Researcher: A phenylalanine in one of the target's loops marks this site, next to another loop rich in hydrophobic side chains. The target is a DUF5753 domain-containing protein from Streptomyces: MAVRKGMQEMLVVPGRRDEWLARCAEGLAAAGFKKVETSTLLGQVTGSYTGFTLHGQVTITATPSHQEGHTELSLRSVAGVDNIYALFSSPNERLLKMVKTQLRTLSEGG

The starting design is an 80-residue minibinder: GERVELSEEEDFMALSGYRIIIKKDPELRREFEEFLRREEIDTSDEEDAFDAFAYFYSKKEGISFREAVEFLIELYKRSQ

A model of the two together, with the target as the first chain:
Amino acid sequence: MAVRKGMQEMLVVPGRRDEWLARCAEGLAAAGFKKVETSTLLGQVTGSYTGFTLHGQVTITATPSHQEGHTELSLRSVAGVDNIYALFSSPNERLLKMVKTQLRTLSEGG
Amino acid sequence: GERVELSEEEDFMALSGYRIIIKKDPELRREFEEFLRREEIDTSDEEDAFDAFAYFYSKKEGISFREAVEFLIELYKRSQ
Repeated sequence: MAVRKGMQEMLVVPGRRDEWLARCAEGLAAAGFKKVETSTLLGQVTGSYTGFTLHGQVTITATPSHQEGHTELSLRSVAGVDNIYALFSSPNERLLKMVKTQLRTLSEGG
Repeated sequence: GERVELSEEEDFMALSGYRIIIKKDPELRREFEEFLRREEIDTSDEEDAFDAFAYFYSKKEGISFREAVEFLIELYKRSQ
């Protein structure tokens, strides 16, 4: 039986937690994730991605940072590749890179 | 079927060949984009897009997936 694996990264970003929840939802949607759901009570945004070979889910949890005026984002992925046409590995890193790219874009634009 | 495995150097060459052909052959790019739309394939990740392209190209040309990947590697090599 294969061991399930996931990946988690932490980011500290300037701005309010609620504003970042909205930005994270926009970021997941812009990266092509579907079924994007936000819980303001839990401070979480989740989304699912299904590409040609790459698939998975990302959960982003936003909490106030110890650094005043900042938000801590926990990005967690559980991902895989699912057919003989997959030539590339590191599915968790690939999903997180997709999300981080969009979050950087939205931060800069906003 | 049998999975194609590439070394790190071959990964670079294959992706580079893909970038070349998509940039330099706009009609092929249009056909690939139509394939993606028809099959409802999302390719926000370039490596996933490569895999989809190699599959698409293999079906278009009537060759194996491995042969499509090798073509892209060779395309890069000849462009050097």

Modeller: The structures are predictions, and every binding outcome is computed from them rather than measured. Each variant mutates the reference, meaning the best binder so far, and is compared with it.

Researcher: Is the Phe50 to Ile variant worth synthesizing for tighter binding?

Modeller: No, it is predicted to bind worse. Phe50, in the binder's third helix, rests against the target's Leu87 and Phe88. Isoleucine is also hydrophobic, but this variant has no reliable modelled placement, so the contacts leave the loss unexplained.

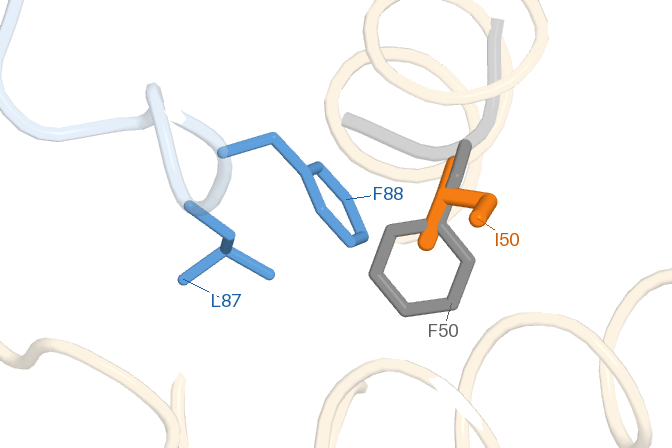
Phe50 to Ile, overlaid on the reference pose, with the old side chain gray, the new one orange and target Leu87 and Phe88 blue. The close-ups each come from a single predicted structure, whose polar contacts are dashed; the text follows the consensus of the predictions, so the two can differ.

Researcher: True or false: Asp42 to Gln would favor binding.

Modeller: True, by prediction, and this becomes the reference. In this binder loop, aspartate makes only a backbone hydrogen bond to target Tyr49. Glutamine lies against target Gly32 and Tyr49, bonds to the backbones of Gly32 and Thr50, and pairs its own backbone with that of Phe52. Its amide can donate hydrogen bonds, which probably outweighs some lost packing by binder Asp48.

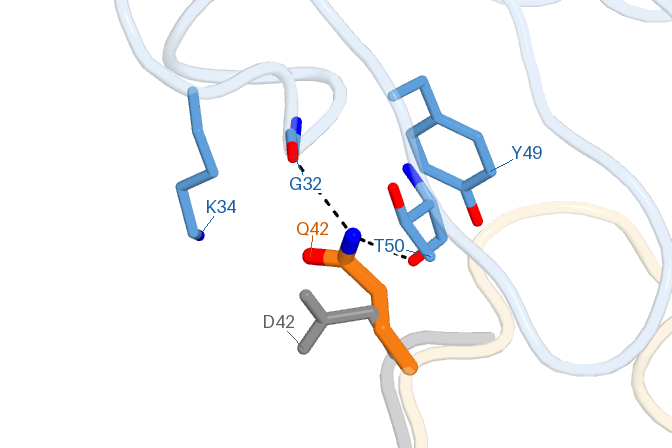
Asp42 to Gln, with target Gly32, Lys34, Tyr49 and Thr50.

Researcher: Is Asp51 to Leu a gain or a loss?

Modeller: A large predicted loss, with no dependable pose. From the third helix, Asp51 touches both target loops and hydrogen-bonds to Thr53 and the Leu87 backbone. Leucine has a similar shape but can make neither bond, the likely cause.

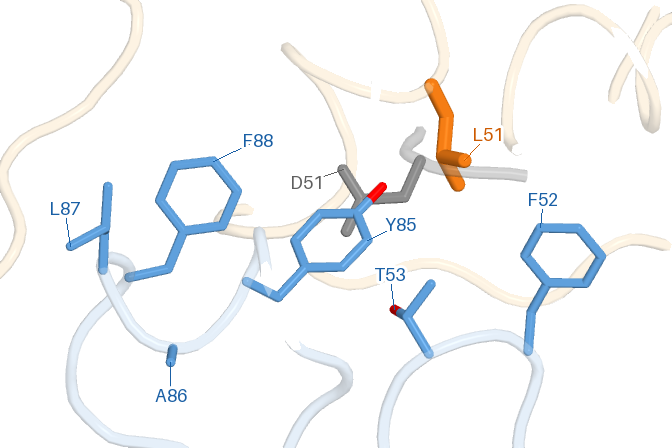
Asp51 to Leu, with target Phe52, Thr53 and Tyr85 through Phe88.

Researcher: Would Thr43 to Met be a step backward?

Modeller: Yes, modelled binding worsens sharply, and the binder's placement becomes uncertain. This loop threonine only grazes target Tyr49 and Phe52, so its contacts don't explain the drop. It may help shape the binder's loop.

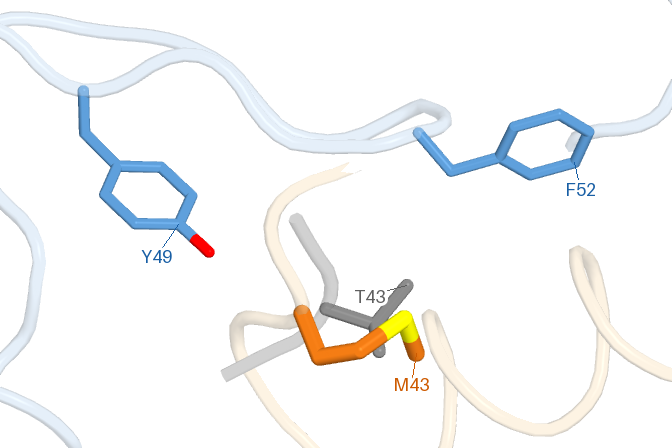
Thr43 to Met, beside target Tyr49 and Phe52.

Researcher: Is Arg3 to Leu bad news for binding?

Modeller: Yes, very bad news in the prediction, which yields no convincing complex. Arg3, in the binder's opening loop, just brushes target Val81, Ile84 and Ala86 in the reference. Losing its charge might matter, but such light contact offers no clear explanation.

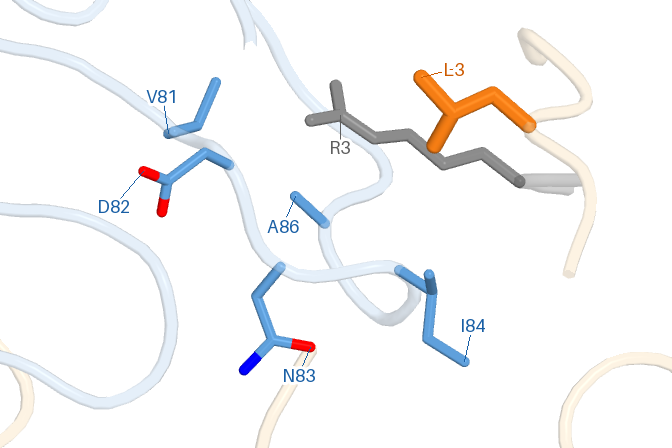
Arg3 to Leu, overlaid on the reference pose near target Val81, Asn83, Ile84 and Ala86.

Researcher: The Glu47 to Arg variant and the reference bind about equally. True or false?

Modeller: False; the variant is expected to bind far worse, and its pose is unresolved. Glu47, in the third helix, leans on target Phe88 and forms a salt bridge with Arg94. Reversing the charge plausibly turns that attraction into repulsion.

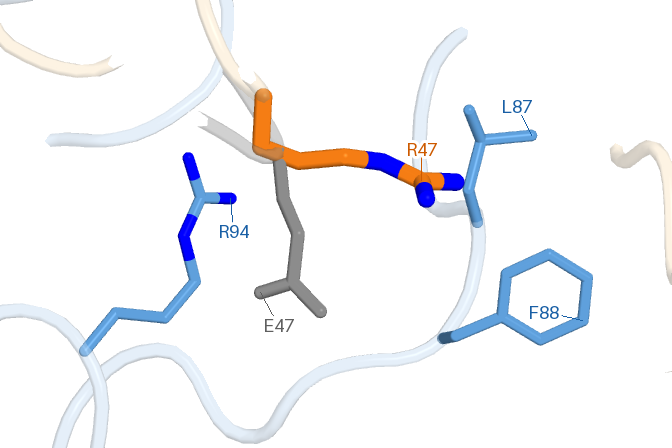
Glu47 to Arg, with target Leu87, Phe88 and Arg94.

Researcher: Is a variant combining Asp11 to Leu and Phe65 to Tyr worth making?

Modeller: No, predicted binding is far worse, with no trustworthy arrangement. Asp11, in the first helix, touches target Phe88, while Phe65, in the fourth, meets Tyr85 and Leu87. An added hydroxyl might suit that hydrophobic patch poorly, but neither mutation can be blamed separately.

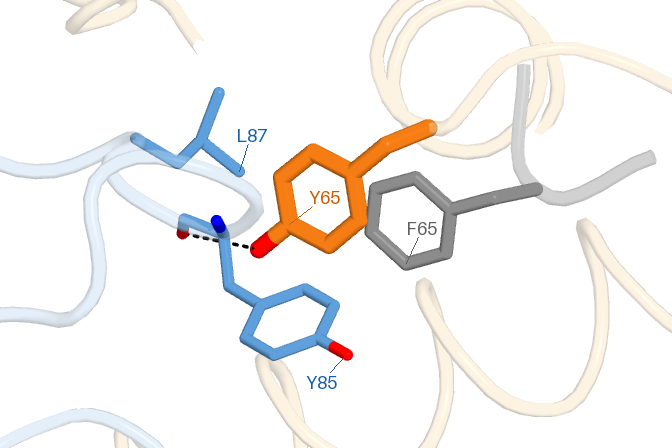
Phe65 to Tyr, beside target Tyr85 and Leu87.

Researcher: True or false: Gln42 to Phe would favor binding.

Modeller: False; it strongly disfavors modelled binding and leaves the pose in doubt. A phenyl ring cannot replace glutamine's hydrogen bonds to the target backbone at Gly32 and Thr50, and its bulk may also crowd the loop.

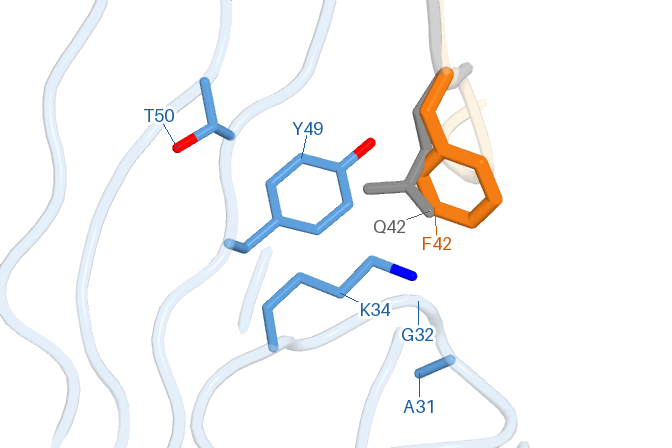
Gln42 to Phe, with target Gly32, Tyr49 and Thr50.

Researcher: Does Asp51 to Pro count as a gain or a loss?

Modeller: A heavy computed loss, without a settled pose. Like leucine, proline removes the carboxylate that bonds to target Thr53 and Leu87, suggesting that those bonds matter. It may also distort the binder's helix.

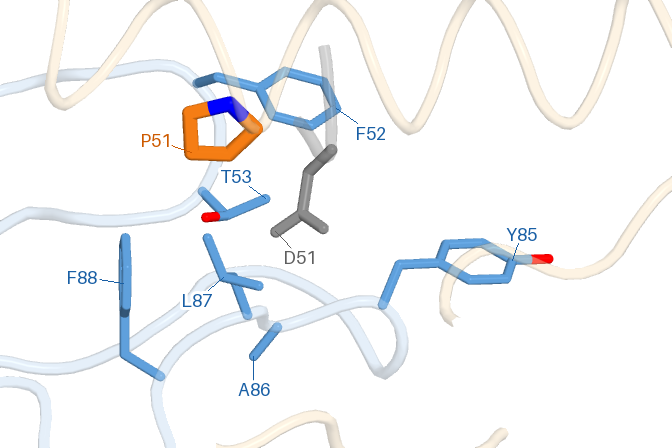
Asp51 to Pro, with target Phe52, Thr53, Leu87 and Phe88.

Researcher: Would Tyr55 to Ile set the binder back?

Modeller: Yes, a long way in the prediction, which cannot place it reliably. Tyr55, in the third helix, spans target Phe52 and Tyr85. The shorter isoleucine probably cannot cover both aromatic neighbours as a flat ring does.

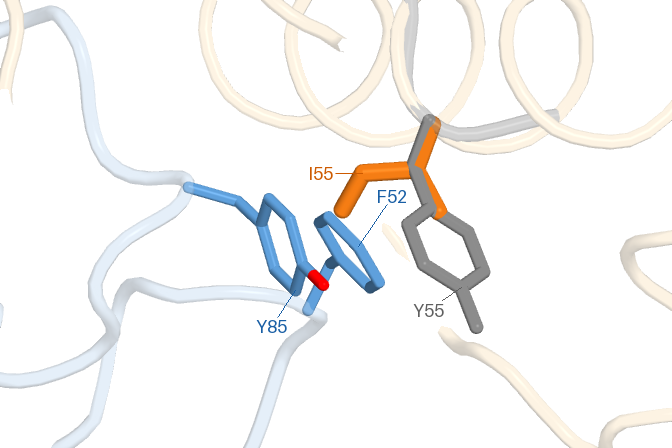
Tyr55 to Ile, overlaid on the reference pose beside target Phe52 and Tyr85.

Researcher: Does Asp48 to Thr spell bad news?

Modeller: Yes, expected binding falls steeply, and no clear pose emerges. Asp48, also in the third helix, hydrogen-bonds to the target backbone at Phe52, Thr53 and Leu54, and to the Thr53 side chain. Threonine's lone hydroxyl seems unable to sustain a network built around a carboxylate.

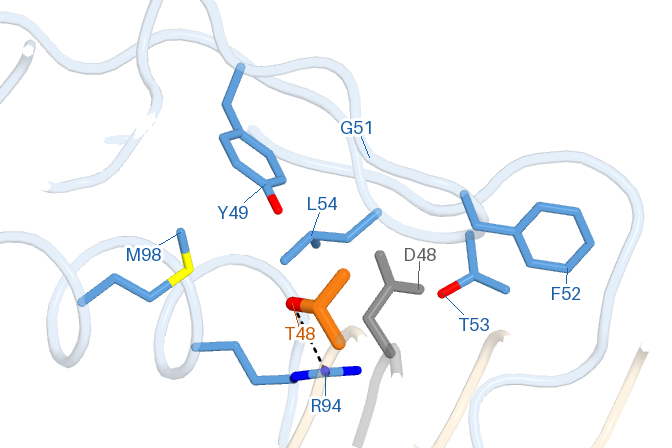
Asp48 to Thr, with target Gly51, Phe52, Thr53 and Leu54.

Researcher: With Asp11 to Lys and Ser44 to Gly together, binding stays about equal. True or false?

Modeller: False; predicted binding improves, and both mutations join Gln42 in the reference. Lys11 touches target Phe88 as aspartate did. In the binder's loop, Gly44 keeps the backbone bond to target Tyr49 but gives up serine's packing there and its bond to Ala31. Binder Gln42 gains packing against target Thr50, while binder Asp45 loses contact with Leu54. Glycine may let the loop settle differently, but the credit belongs to the pair.

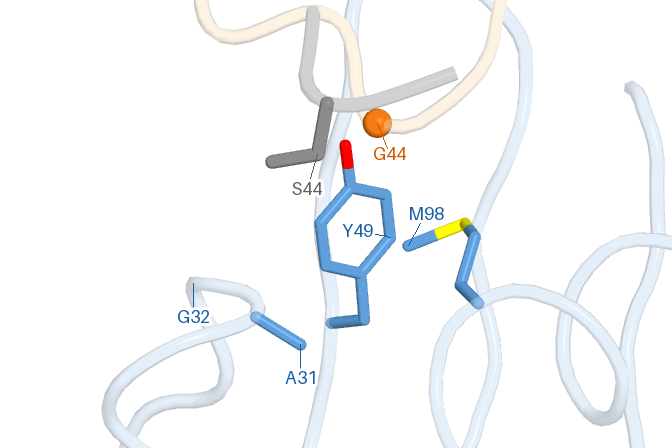
Ser44 to Gly, with target Ala31, Gly32, Tyr49 and Met98.

Researcher: Is Glu47 to Tyr worth synthesizing?

Modeller: No, it is modelled to bind worse. Tyrosine still lies against target Phe88 and Arg94, but binder Asp51 loses its packing against Leu87. Taken with the arginine variant, this suggests that a negative charge suits the spot beside Arg94.

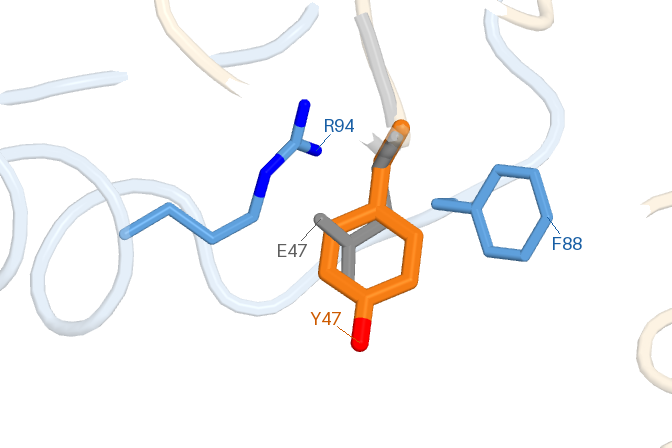
Glu47 to Tyr, beside target Phe88 and Arg94.

Researcher: True or false: Ala52 to Met would help binding.

Modeller: False; computed binding is far worse. Either side chain reaches target Phe52 from the third helix, but with methionine, binder Ile41 loses that ring and Gln42 loses target Gly32. Binder Asp45 does gain packing against Arg94. The extra bulk probably displaces the binder's neighbouring loop.

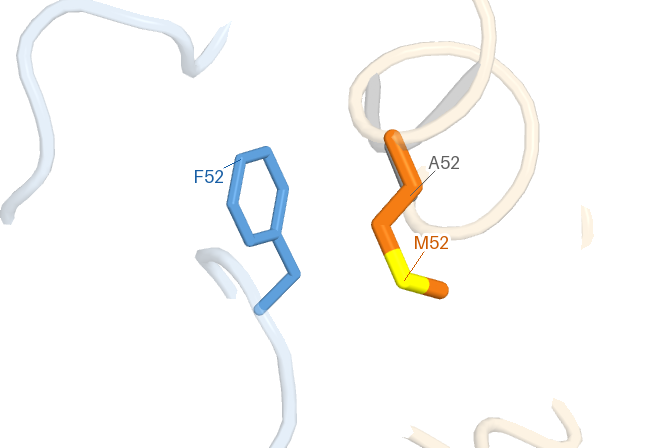
Ala52 to Met, beside target Phe52.

Researcher: Gain or loss for Gln42 to Asn?

Modeller: Seemingly neither; the prediction is a wash, so Gln42 stays. The shorter amide loses target Gly32 but keeps the Tyr49 contact and the bonds to the Thr50 and Phe52 backbones. Reaching Gly32 therefore looks dispensable.

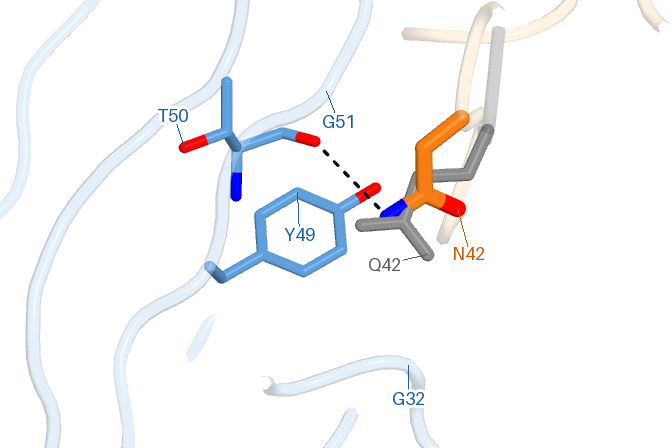
Gln42 to Asn, with target Gly32, Tyr49, Thr50 and Gly51.

Researcher: Would Phe50 to Thr be a step backward?

Modeller: No, it is a large predicted step forward and becomes the reference. Threonine keeps contact with target Phe88 and lets go of Leu87, which binder Leu6 now touches. Binder Asp48 also regains target Gly51. A smaller side chain may let the surfaces fit more closely. Since isoleucine fares worse than phenylalanine, though, shrinking alone is not enough, and polarity may contribute.

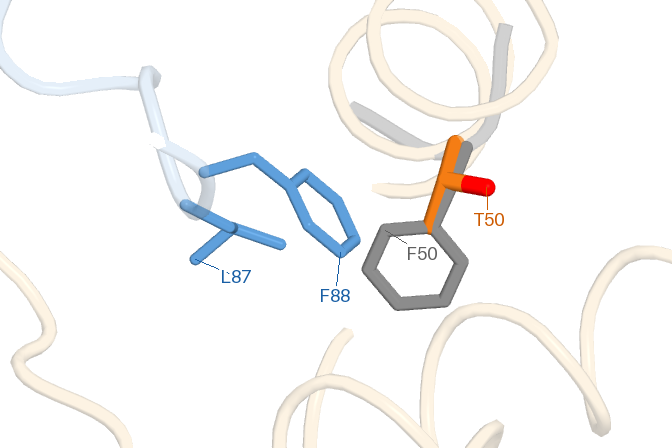
Phe50 to Thr, beside target Leu87 and Phe88.

Researcher: Is Lys11 to Gly bad news?

Modeller: Neither good nor bad; expected binding is about the same, and Lys11 stays. Lysine rests on target Phe88, whereas glycine scarcely reaches it, so this contact appears to contribute little.

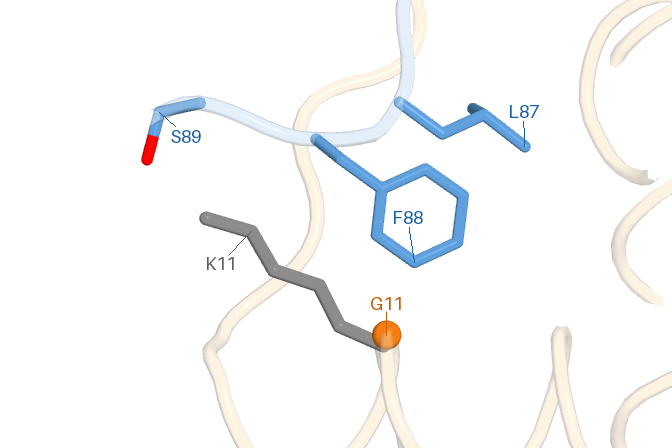
Lys11 to Gly, with target Leu87, Phe88 and Ser89.

Researcher: Which design ranks highest overall?

Modeller: The one carrying Asp11 to Lys, Asp42 to Gln, Ser44 to Gly and Phe50 to Thr. It has a confidently modelled interface and is predicted to bind far better than the start: GERVELSEEEKFMALSGYRIIIKKDPELRREFEEFLRREEIQTGDEEDATDAFAYFYSKKEGISFREAVEFLIELYKRSQ

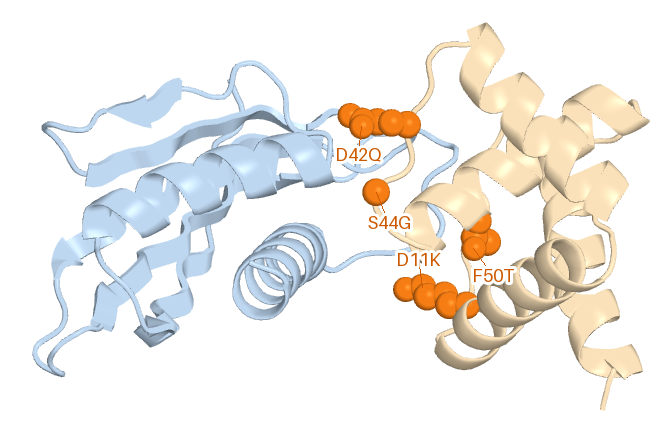
The whole final complex, with the target pale blue, the binder pale orange and side chains that differ from the start as orange spheres.

Researcher: What does this target want from a binder?

Modeller: The predictions favor a third helix that hydrogen-bonds into the target's loops through Asp48 and Asp51, sets an aromatic Tyr55 against target Phe52 and Tyr85, and holds an acidic Glu47 near Arg94. They favor a small alanine at binder position 52, threonine at 50, and an amide, Gln or Asn, at 42. Binder Val4, Leu6, Leu15, Phe65 and Val69 supply hydrophobic cover for target Leu87 and Phe88, though no variant isolates their contributions. Position 11 accepts lysine or glycine, and Gly44 is supported only as part of a pair.

The predictions disfavor replacing either central aspartate, putting positive charge at 47, adding bulk at 52, placing a phenyl ring at 42, or using isoleucine at 50 or 55. They also favor keeping Arg3 and Thr43, where hydrophobic replacements fare badly despite little direct contact with the target.